Scientist: The binder covers a mostly helical face of the target, with aromatic, aliphatic and charged side chains and loops along its edges. The target is ribosomal RNA large subunit methyltransferase H from Desulfovibrionaceae, and the binder is a 69-residue minibinder with three helices.

Target sequence: MKPVRLLVVGAAKAPWFRDAAAHYLMALRRYLPAEEVVVRDGKASEAARRKTEEGKALLGKIGARDFLVVLDEGGTSLTSRALAGRLRTMVEDPGRSPSFVVGGAFGLSPEVLARADMTLALGPGTLPHELARVVLYEQLYRAAAINAGAPYHH

Starting binder: MSNLEIIKKLAEKGKKYPEQAKLFVELYKFIIKLLANLDSSDLPEEEKEEDKKYYEEVIKIFDEALKEQ

A model of the two together, with the target as the first chain:
């Protein structure tokens, strides 16, 4: 089956942040096939142009059959159980490939937002982009564990 | 490894790397805000209670890590 794709902008720079994201990605992979796809930060000095460069790179990785979830603070908030239900539906759909997108420092271009099939909020308010990857991977791991019927220890 | 054990290890690593302490604090603040917003949300009560218990335990792990420098 096609993996869940995790599309992110830029390499993780801080060792703690990088290790945390890698740890949760490994934990998620115990439940479902998942792969990380990293596109480079935009080079332009102007924020709008950087978002456009990054958006083009992201869209170049996204196929017509992708079910695209973008992270945005204005998106839908879900409980862990509700996210687990949505994730199960996505991975069980033979016609679609689930892809999650985390933007760079300046957010996502209008073109990426327009392509989105779903917009997800990880929580209330703005989360620094270098932490959004870690939080997303943790929430997907927890959702996958719920779907597998695994106990999630407090 | 349980989800809580993973979070605990992440909190310990944040403590070890002073230049990364800001990111550790930002994550802690985000989780506190998420928990507060959950209390006031319209979401299903049983699911909110499950998430509340989870995030309360995560906050305790962060509290311990911040106390131990």
């Amino acid at each position: 089956m096609k993996p869940v794709r995790l599309l992110v902008v830029g390499a993780a720079k801080a060792p703690w942040f990088r290790d945390a994201a890698a740890h949760y990605l490994m934990a998620l992979r115990r439940y479902l096939p998942a792969e990380e796809v990293v596109v480079r930060d935009g080079k332009a000095s102007e924020a709008a142009r950087r978002k456009t460069e990054e958006g083009k790179a992201l869209l170049g990785k996204i196929g017509a059959r992708d079910f695209l979830v973008v992270l945005d603070e204005g998106g839908t908030s879900l409980t862990s159980r509700a996210l687990a239900g949505r994730l199960r539906t996505m991975v069980e759909d033979p016609g679609r490939s689930p892809s999650f997108v985390v933007g760079g420092a300046f957010g996502l271009s209008p073109e990426v937002l327009a392509r989105a099939d779903m917009t997800l909020a990880l929580g209330p308010g703005t989360l620094p982009h270098e932490l959004a990857r870690v939080v997303l991977y943790e929430q997907l791991y927890r959702a996958a564990a719920i779907n597998a019927g695994a106990p999630y220890h407090h | 490894m349980s989800n809580l054990e993973i979070i605990k290890k992440l909190a310990e690593k944040g403590k070890k790397y002073p230049e990364q302490a800001k990111l550790f604090v930002e994550l802690y603040k985000f989780i506190i805000k998420l928990l507060a917003n959950l209390d006031s949300s319209d979401l299903p009560e049983e699911e909110k209670e499950e998430d509340k218990k989870y995030y309360e335990e995560v906050i305790k792990i962060f509290d311990e890590a911040l106390k131990e420098q």

Colleague: Every structure and binding change we discuss is a computational prediction, not an observation.

Scientist: How does Phe30→Tyr, in the binder's second helix, look for binding?

Colleague: Poor; predicted binding deteriorates. Phe30 rests against the target's Leu122, Gly123 and Leu127, while the tyrosine version cannot be placed reliably. That largely nonpolar patch may have no room or partner for an added hydroxyl.

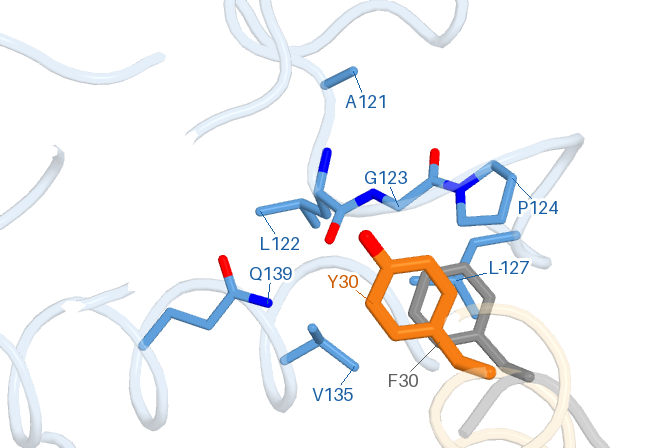
Phe30→Tyr laid onto the earlier pose near the target's Leu122, Gly123 and Leu127, with the old side chain gray, the new one orange and target residues blue. Only one of the repeated predictions is pictured each time, with dashes for its possible hydrogen bonds; some don't hold up in repeat predictions, and the text doesn't count them.

Scientist: Does Lys53→Glu, in the third helix, help or hurt?

Colleague: Neither, by the prediction. Neither side chain holds a lasting contact with the target, which probably explains why reversing the charge matters so little. We stay with the starting binder as the working design.

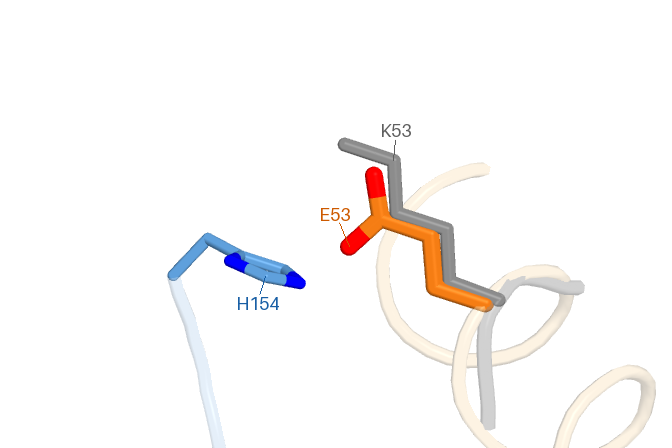
Lys53→Glu, shown with the target's His154.

Scientist: What does Ile7→Ser, in the first helix, do to affinity?

Colleague: Lowers it, in the model. Ile7 only grazes the target's Tyr24 and Glu138, yet with serine no dependable pose emerges. Its nonpolar bulk may support the binder's own packing.

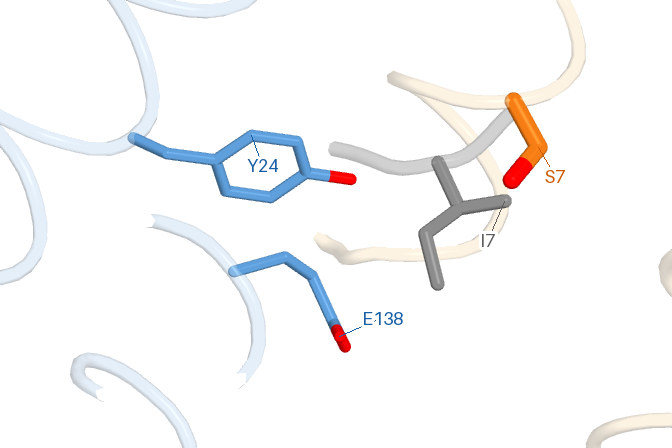
Ile7→Ser, shown with the target's Tyr24 and Glu138.

Scientist: Does Glu47→Thr, in the third helix, leave binding unchanged?

Colleague: No, predicted binding goes down. Glu47 hydrogen-bonds to the target's Thr79 and lies against Arg81. This candidate's placement is uncertain, but threonine is shorter, uncharged and less suited to a helix, any of which could matter.

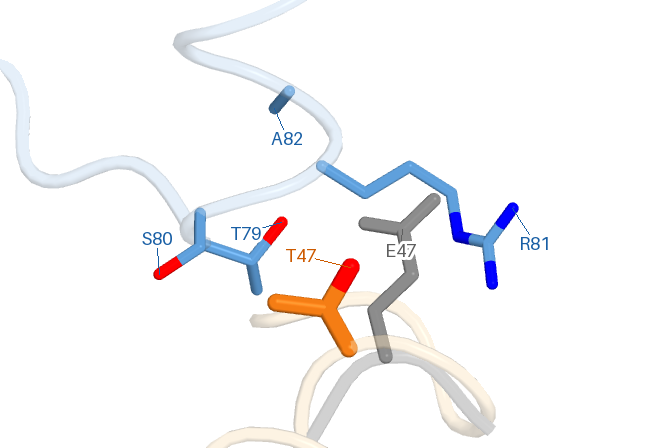
Glu47→Thr laid onto the earlier pose, beside the target's Thr79 and Arg81.

Scientist: What's the binding verdict on Ile7→Leu?

Colleague: Indifferent: no real change is predicted, so isoleucine stays. Leucine makes no consistent target contact. Since it is tolerated and serine is not, hydrophobic bulk seems to matter more here than touching the target.

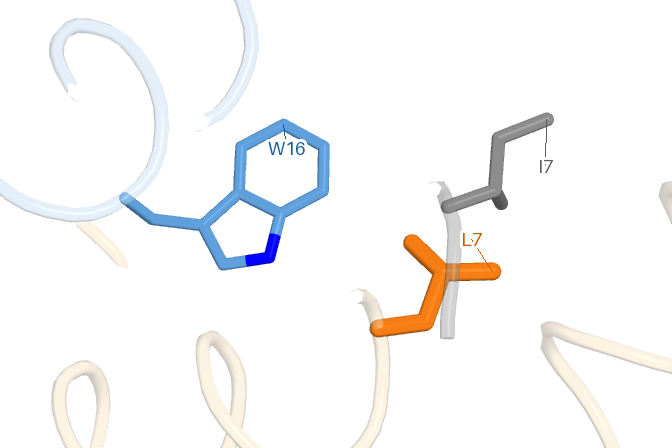
Ile7→Leu with the old binder laid onto the new pose, shown with the target's Trp16.

Scientist: How does Gln20→Leu, in the second helix, look?

Colleague: Poor; modelled binding weakens. Gln20 lies against the target's Trp16, and the leucine candidate finds no convincing pose. A neighboring aromatic ring might seem to invite leucine, but this spot may favor a polar tip.

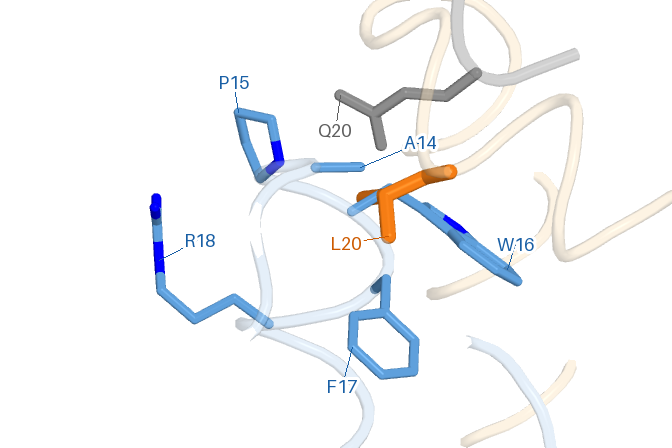
Gln20→Leu laid onto the earlier pose, near the target's Pro15, Trp16 and Phe17.

Scientist: Do Phe30→Ile and Glu57→Ser together help or hurt?

Colleague: They hurt, according to the prediction. Phe30's ring leaves the target's Leu122 and Leu127 patch, and Glu57, in the third helix, had leaned on the target's His154. The new pose is unreliable, and neither swap can be blamed individually.

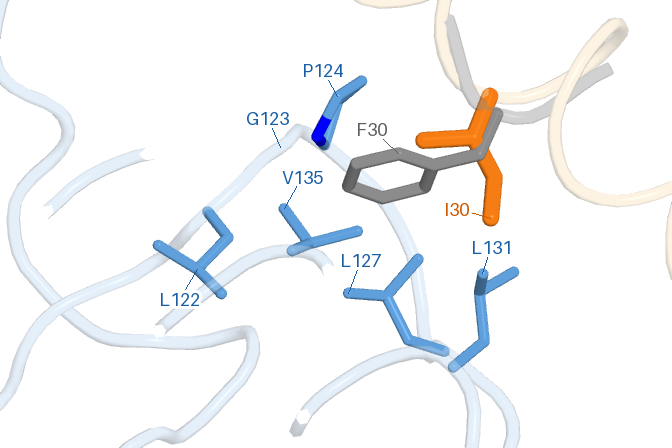
Phe30→Ile, shown with the target's Leu122, Gly123 and Leu127.

Scientist: What does Leu34→Gln, in the second helix, do to affinity?

Colleague: Lowers the predicted affinity. Leu34 just brushes the target's Leu122, Gly123, Pro124 and Gln139, and glutamine leaves the binding pose in doubt. A polar amide may be costly in a partly enclosed space.

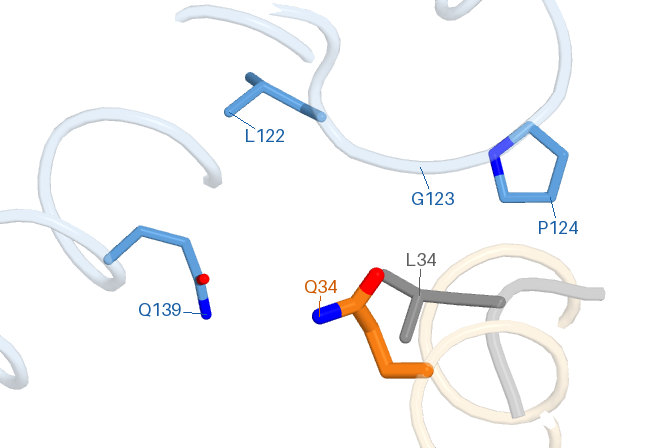
Leu34→Gln, shown with the target's Leu122, Gly123, Pro124 and Gln139.

Scientist: Does Glu50→Asp, in the third helix, leave binding unchanged?

Colleague: No, computed binding goes up sharply, and this becomes the working design. Both acids form a salt bridge with the target's Arg81. Elsewhere, the binder's Asn3 and Leu23 gain contact with the target's Tyr24 and Pro128, respectively, while the binder's Leu43 and Glu47 lose some packing. The shorter side chain may seat the binder better, but the contacts don't explain so large a gain.

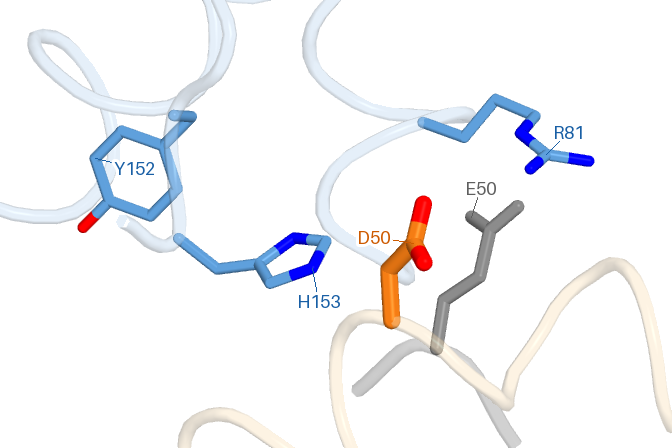
Glu50→Asp, shown with the target's Arg81, Tyr152 and His153.

Scientist: What's the verdict on Phe30→Ser, Leu43→Tyr and Asp51→Leu together?

Colleague: Unfavorable: much weaker predicted binding, with no trustworthy pose. Phe30's ring is gone, and Leu43, a loop residue skimming the target's Thr79, becomes bulkier. Asp51, in the third helix, had hydrogen bonds to the target's Ser80 and a salt bridge to Arg142, which a leucine side chain cannot make. The damage can't be divided among the swaps.

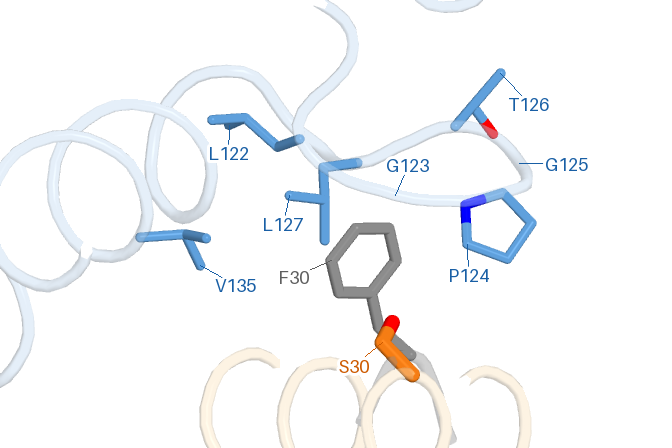
Phe30→Ser laid onto the earlier pose, near the target's Leu122, Gly123 and Leu127.

Scientist: How does Leu23→Glu, in the second helix, look?

Colleague: Promising: predicted binding improves, and we carry it forward. Leucine touches the target's Phe17, Pro128 and Leu131; glutamate keeps Phe17 and turns toward Ala14 and Trp16. The binder's Glu26, Leu27 and Phe30 also gain contact with the target's Phe17, Trp16 and Val135, respectively, though some contacts elsewhere fade. No salt bridge appears, so the benefit may come from the helix settling differently.

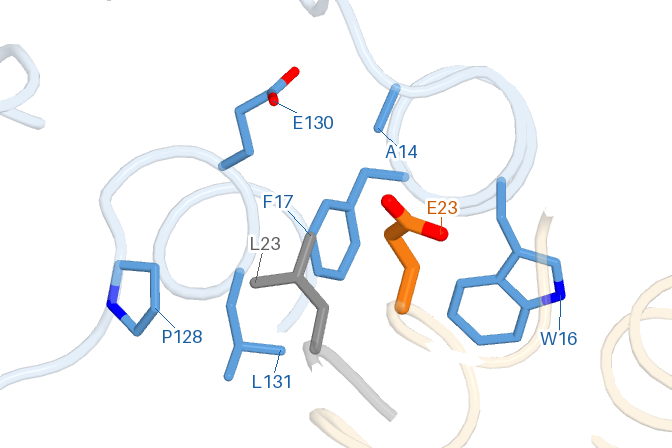
Leu23→Glu, shown with the target's Ala14, Trp16, Phe17, Pro128 and Leu131.

Scientist: Does Asp51→Asn help or hurt?

Colleague: It hurts badly in the prediction. Aspartate hydrogen-bonds to the side chain and backbone of the target's Ser80 and pairs with Arg142; with asparagine, the model cannot settle on a pose. The two are nearly the same size, so the carboxylate, with its charge and accepting oxygens, is probably what counts.

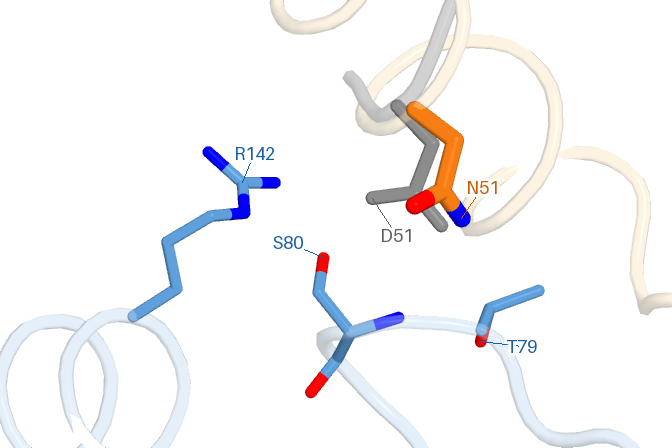
Asp51→Asn laid onto the earlier pose, beside the target's Thr79, Ser80 and Arg142.

Scientist: What does Glu26→Leu, in the second helix, do to affinity?

Colleague: Raises it, by the model, so it joins the working design. Both side chains sit against the target's Phe17. With the partner unchanged, the likely reason is that a nonpolar side chain suits that ring better than an acid does.

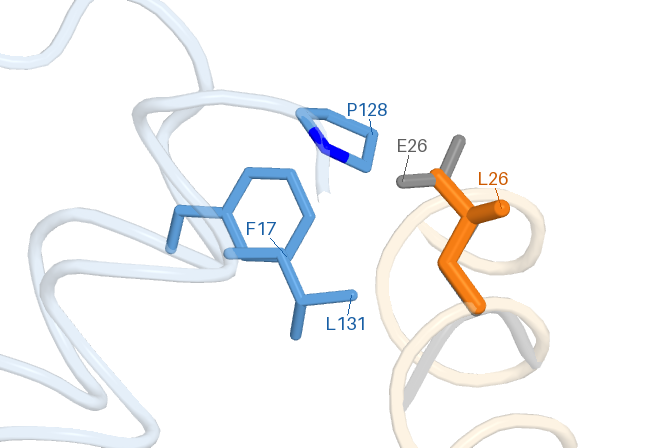
Glu26→Leu, shown with the target's Phe17, Pro128 and Leu131.

Scientist: Does Leu34→Arg leave binding unchanged?

Colleague: No, predicted binding drops steeply. Where leucine makes only glancing contact, arginine hydrogen-bonds to the target's Leu122 backbone and to Gln139. Those bonds may not repay the cost of tucking away a charge. As glutamine also fares worse, this position seems to prefer a nonpolar residue.

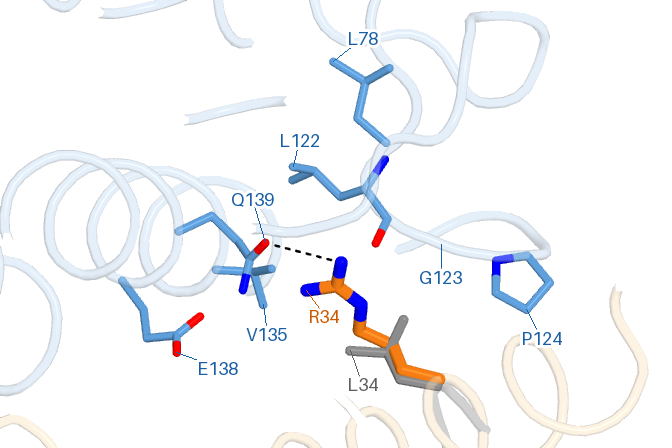
Leu34→Arg, shown with the target's Leu122, Gly123, Pro124 and Gln139.

Scientist: What's the verdict on Gln20→Glu, Phe24→Met and Leu27→Phe, all in the second helix?

Colleague: Favorable: stronger predicted binding, and all three are kept. Glu20 retains contact with the target's Trp16, adds Pro15 and hydrogen-bonds to the Trp16 backbone. Met24 meets Trp16 as phenylalanine did. Phe27 keeps leucine's partners, Trp16 and Leu131, and extends to Val134 and Val135. The binder's Phe62 now reaches Trp16 too. Fuller packing around that tryptophan is a plausible cause, but no single swap can take the credit.

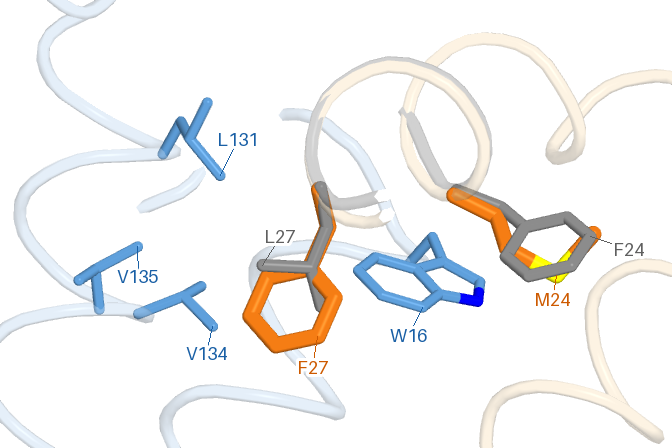
Leu27→Phe and Phe24→Met, shown with the target's Trp16, Leu131, Val134 and Val135.

Scientist: How do Phe30→Gln and Asn37→Gln look together?

Colleague: Very poor; modelled binding falls a long way. Gln30 touches only the target's Pro124, giving up Leu122, Gly123, Leu127 and Val135. Gln37, further along the same helix, loses asparagine's contact with Pro124. The binder shifts, and its Lys13 slips off the target's Trp16 and Asp19. Losing the ring fits the other results at position 30, though either swap could contribute.

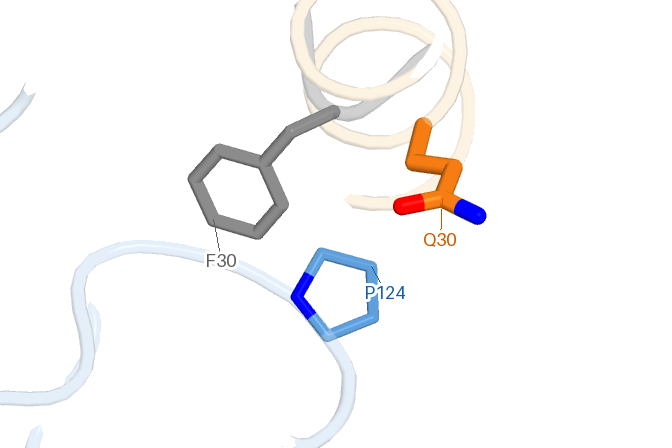
Phe30→Gln with the old binder laid onto the new pose, shown with the target's Pro124.

Scientist: Do Met1→Glu and Asn3→Pro, at the binder's amino terminus, help or hurt?

Colleague: They help, in the prediction, and both enter the working design. Glu1 keeps the backbone hydrogen bond to the target's Tyr141 and adds packing and a hydrogen bond with His23. Pro3 gives up asparagine's hydrogen bonds to the target's Tyr24, Glu138 and Tyr141, and rests against Tyr141 and Arg142. Proline often suits the start of a helix and may steady this one, but the two effects can't be separated.

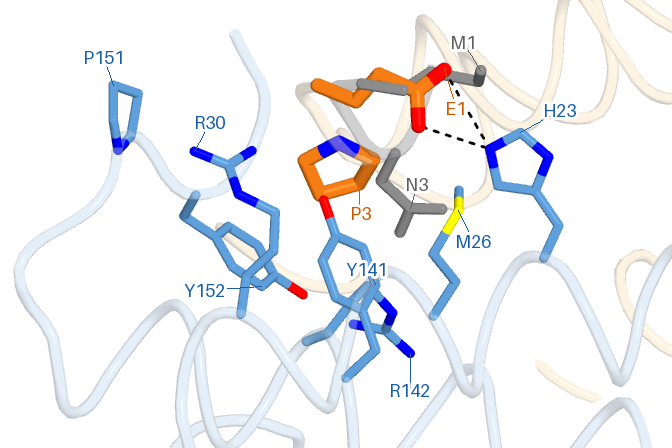
Asn3→Pro and Met1→Glu, shown with the target's His23, Tyr141 and Arg142.

Scientist: What does Leu26→Tyr do to affinity?

Colleague: Nothing meaningful; predicted affinity holds steady, and leucine stays. Tyrosine lies against the target's Phe17 just as leucine does. Either apparently offers enough nonpolar surface.

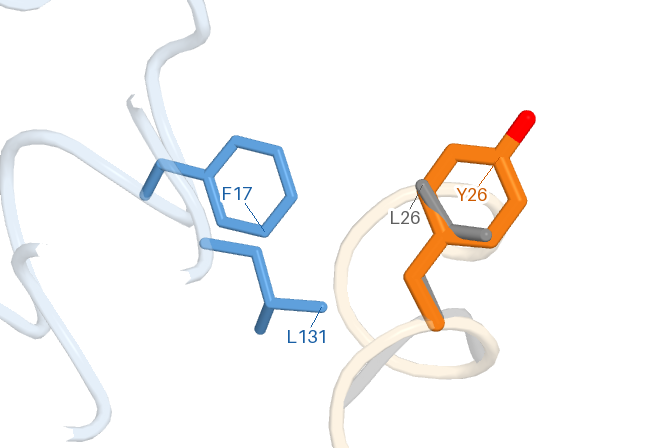
Leu26→Tyr, shown with the target's Phe17 and Leu131.

Scientist: Which design comes out best overall?

Colleague: The one carrying Met1→Glu, Asn3→Pro, Gln20→Glu, Leu23→Glu, Phe24→Met, Glu26→Leu, Leu27→Phe and Glu50→Asp. It is predicted to bind far better than the starting binder, with a confidently modelled interface.

Final binder: ESPLEIIKKLAEKGKKYPEEAKEMVLFYKFIIKLLANLDSSDLPEEEKEDDKKYYEEVIKIFDEALKEQ

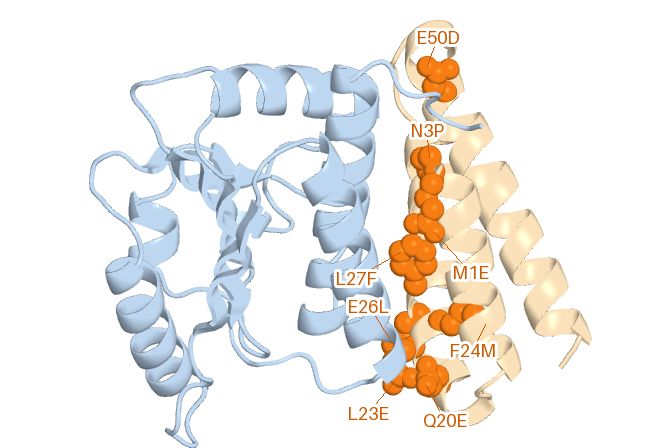
The whole final complex, with the target pale blue, the binder pale orange and side chains that differ from the start as orange spheres.

Scientist: So what does this target want from a binder?

Colleague: The predictions favor nonpolar packing flanked by well-placed acids. The binder's Phe30 covers the target's Leu122, Leu127 and Val135, and leucine or tyrosine at binder position 26 suits the target's Phe17. The binder's Leu10, Glu20, Glu23, Met24, Phe27 and Phe62 gather around the target's Trp16. On the polar side, binder positions 50 and 51 favor aspartates, the first facing the target's Arg81 and the second its Ser80 and Arg142. The binder's Glu1 and Pro3, supported only as a pair, meet the target around His23 and Tyr141.

The predictions argue against replacing the binder's Phe30, even with tyrosine, neutralizing its Asp51, or putting leucine at position 20 or threonine at 47. They also favor keeping binder positions 7 and 34 hydrophobic, however little these touch the target, and even when a polar replacement offers new hydrogen bonds.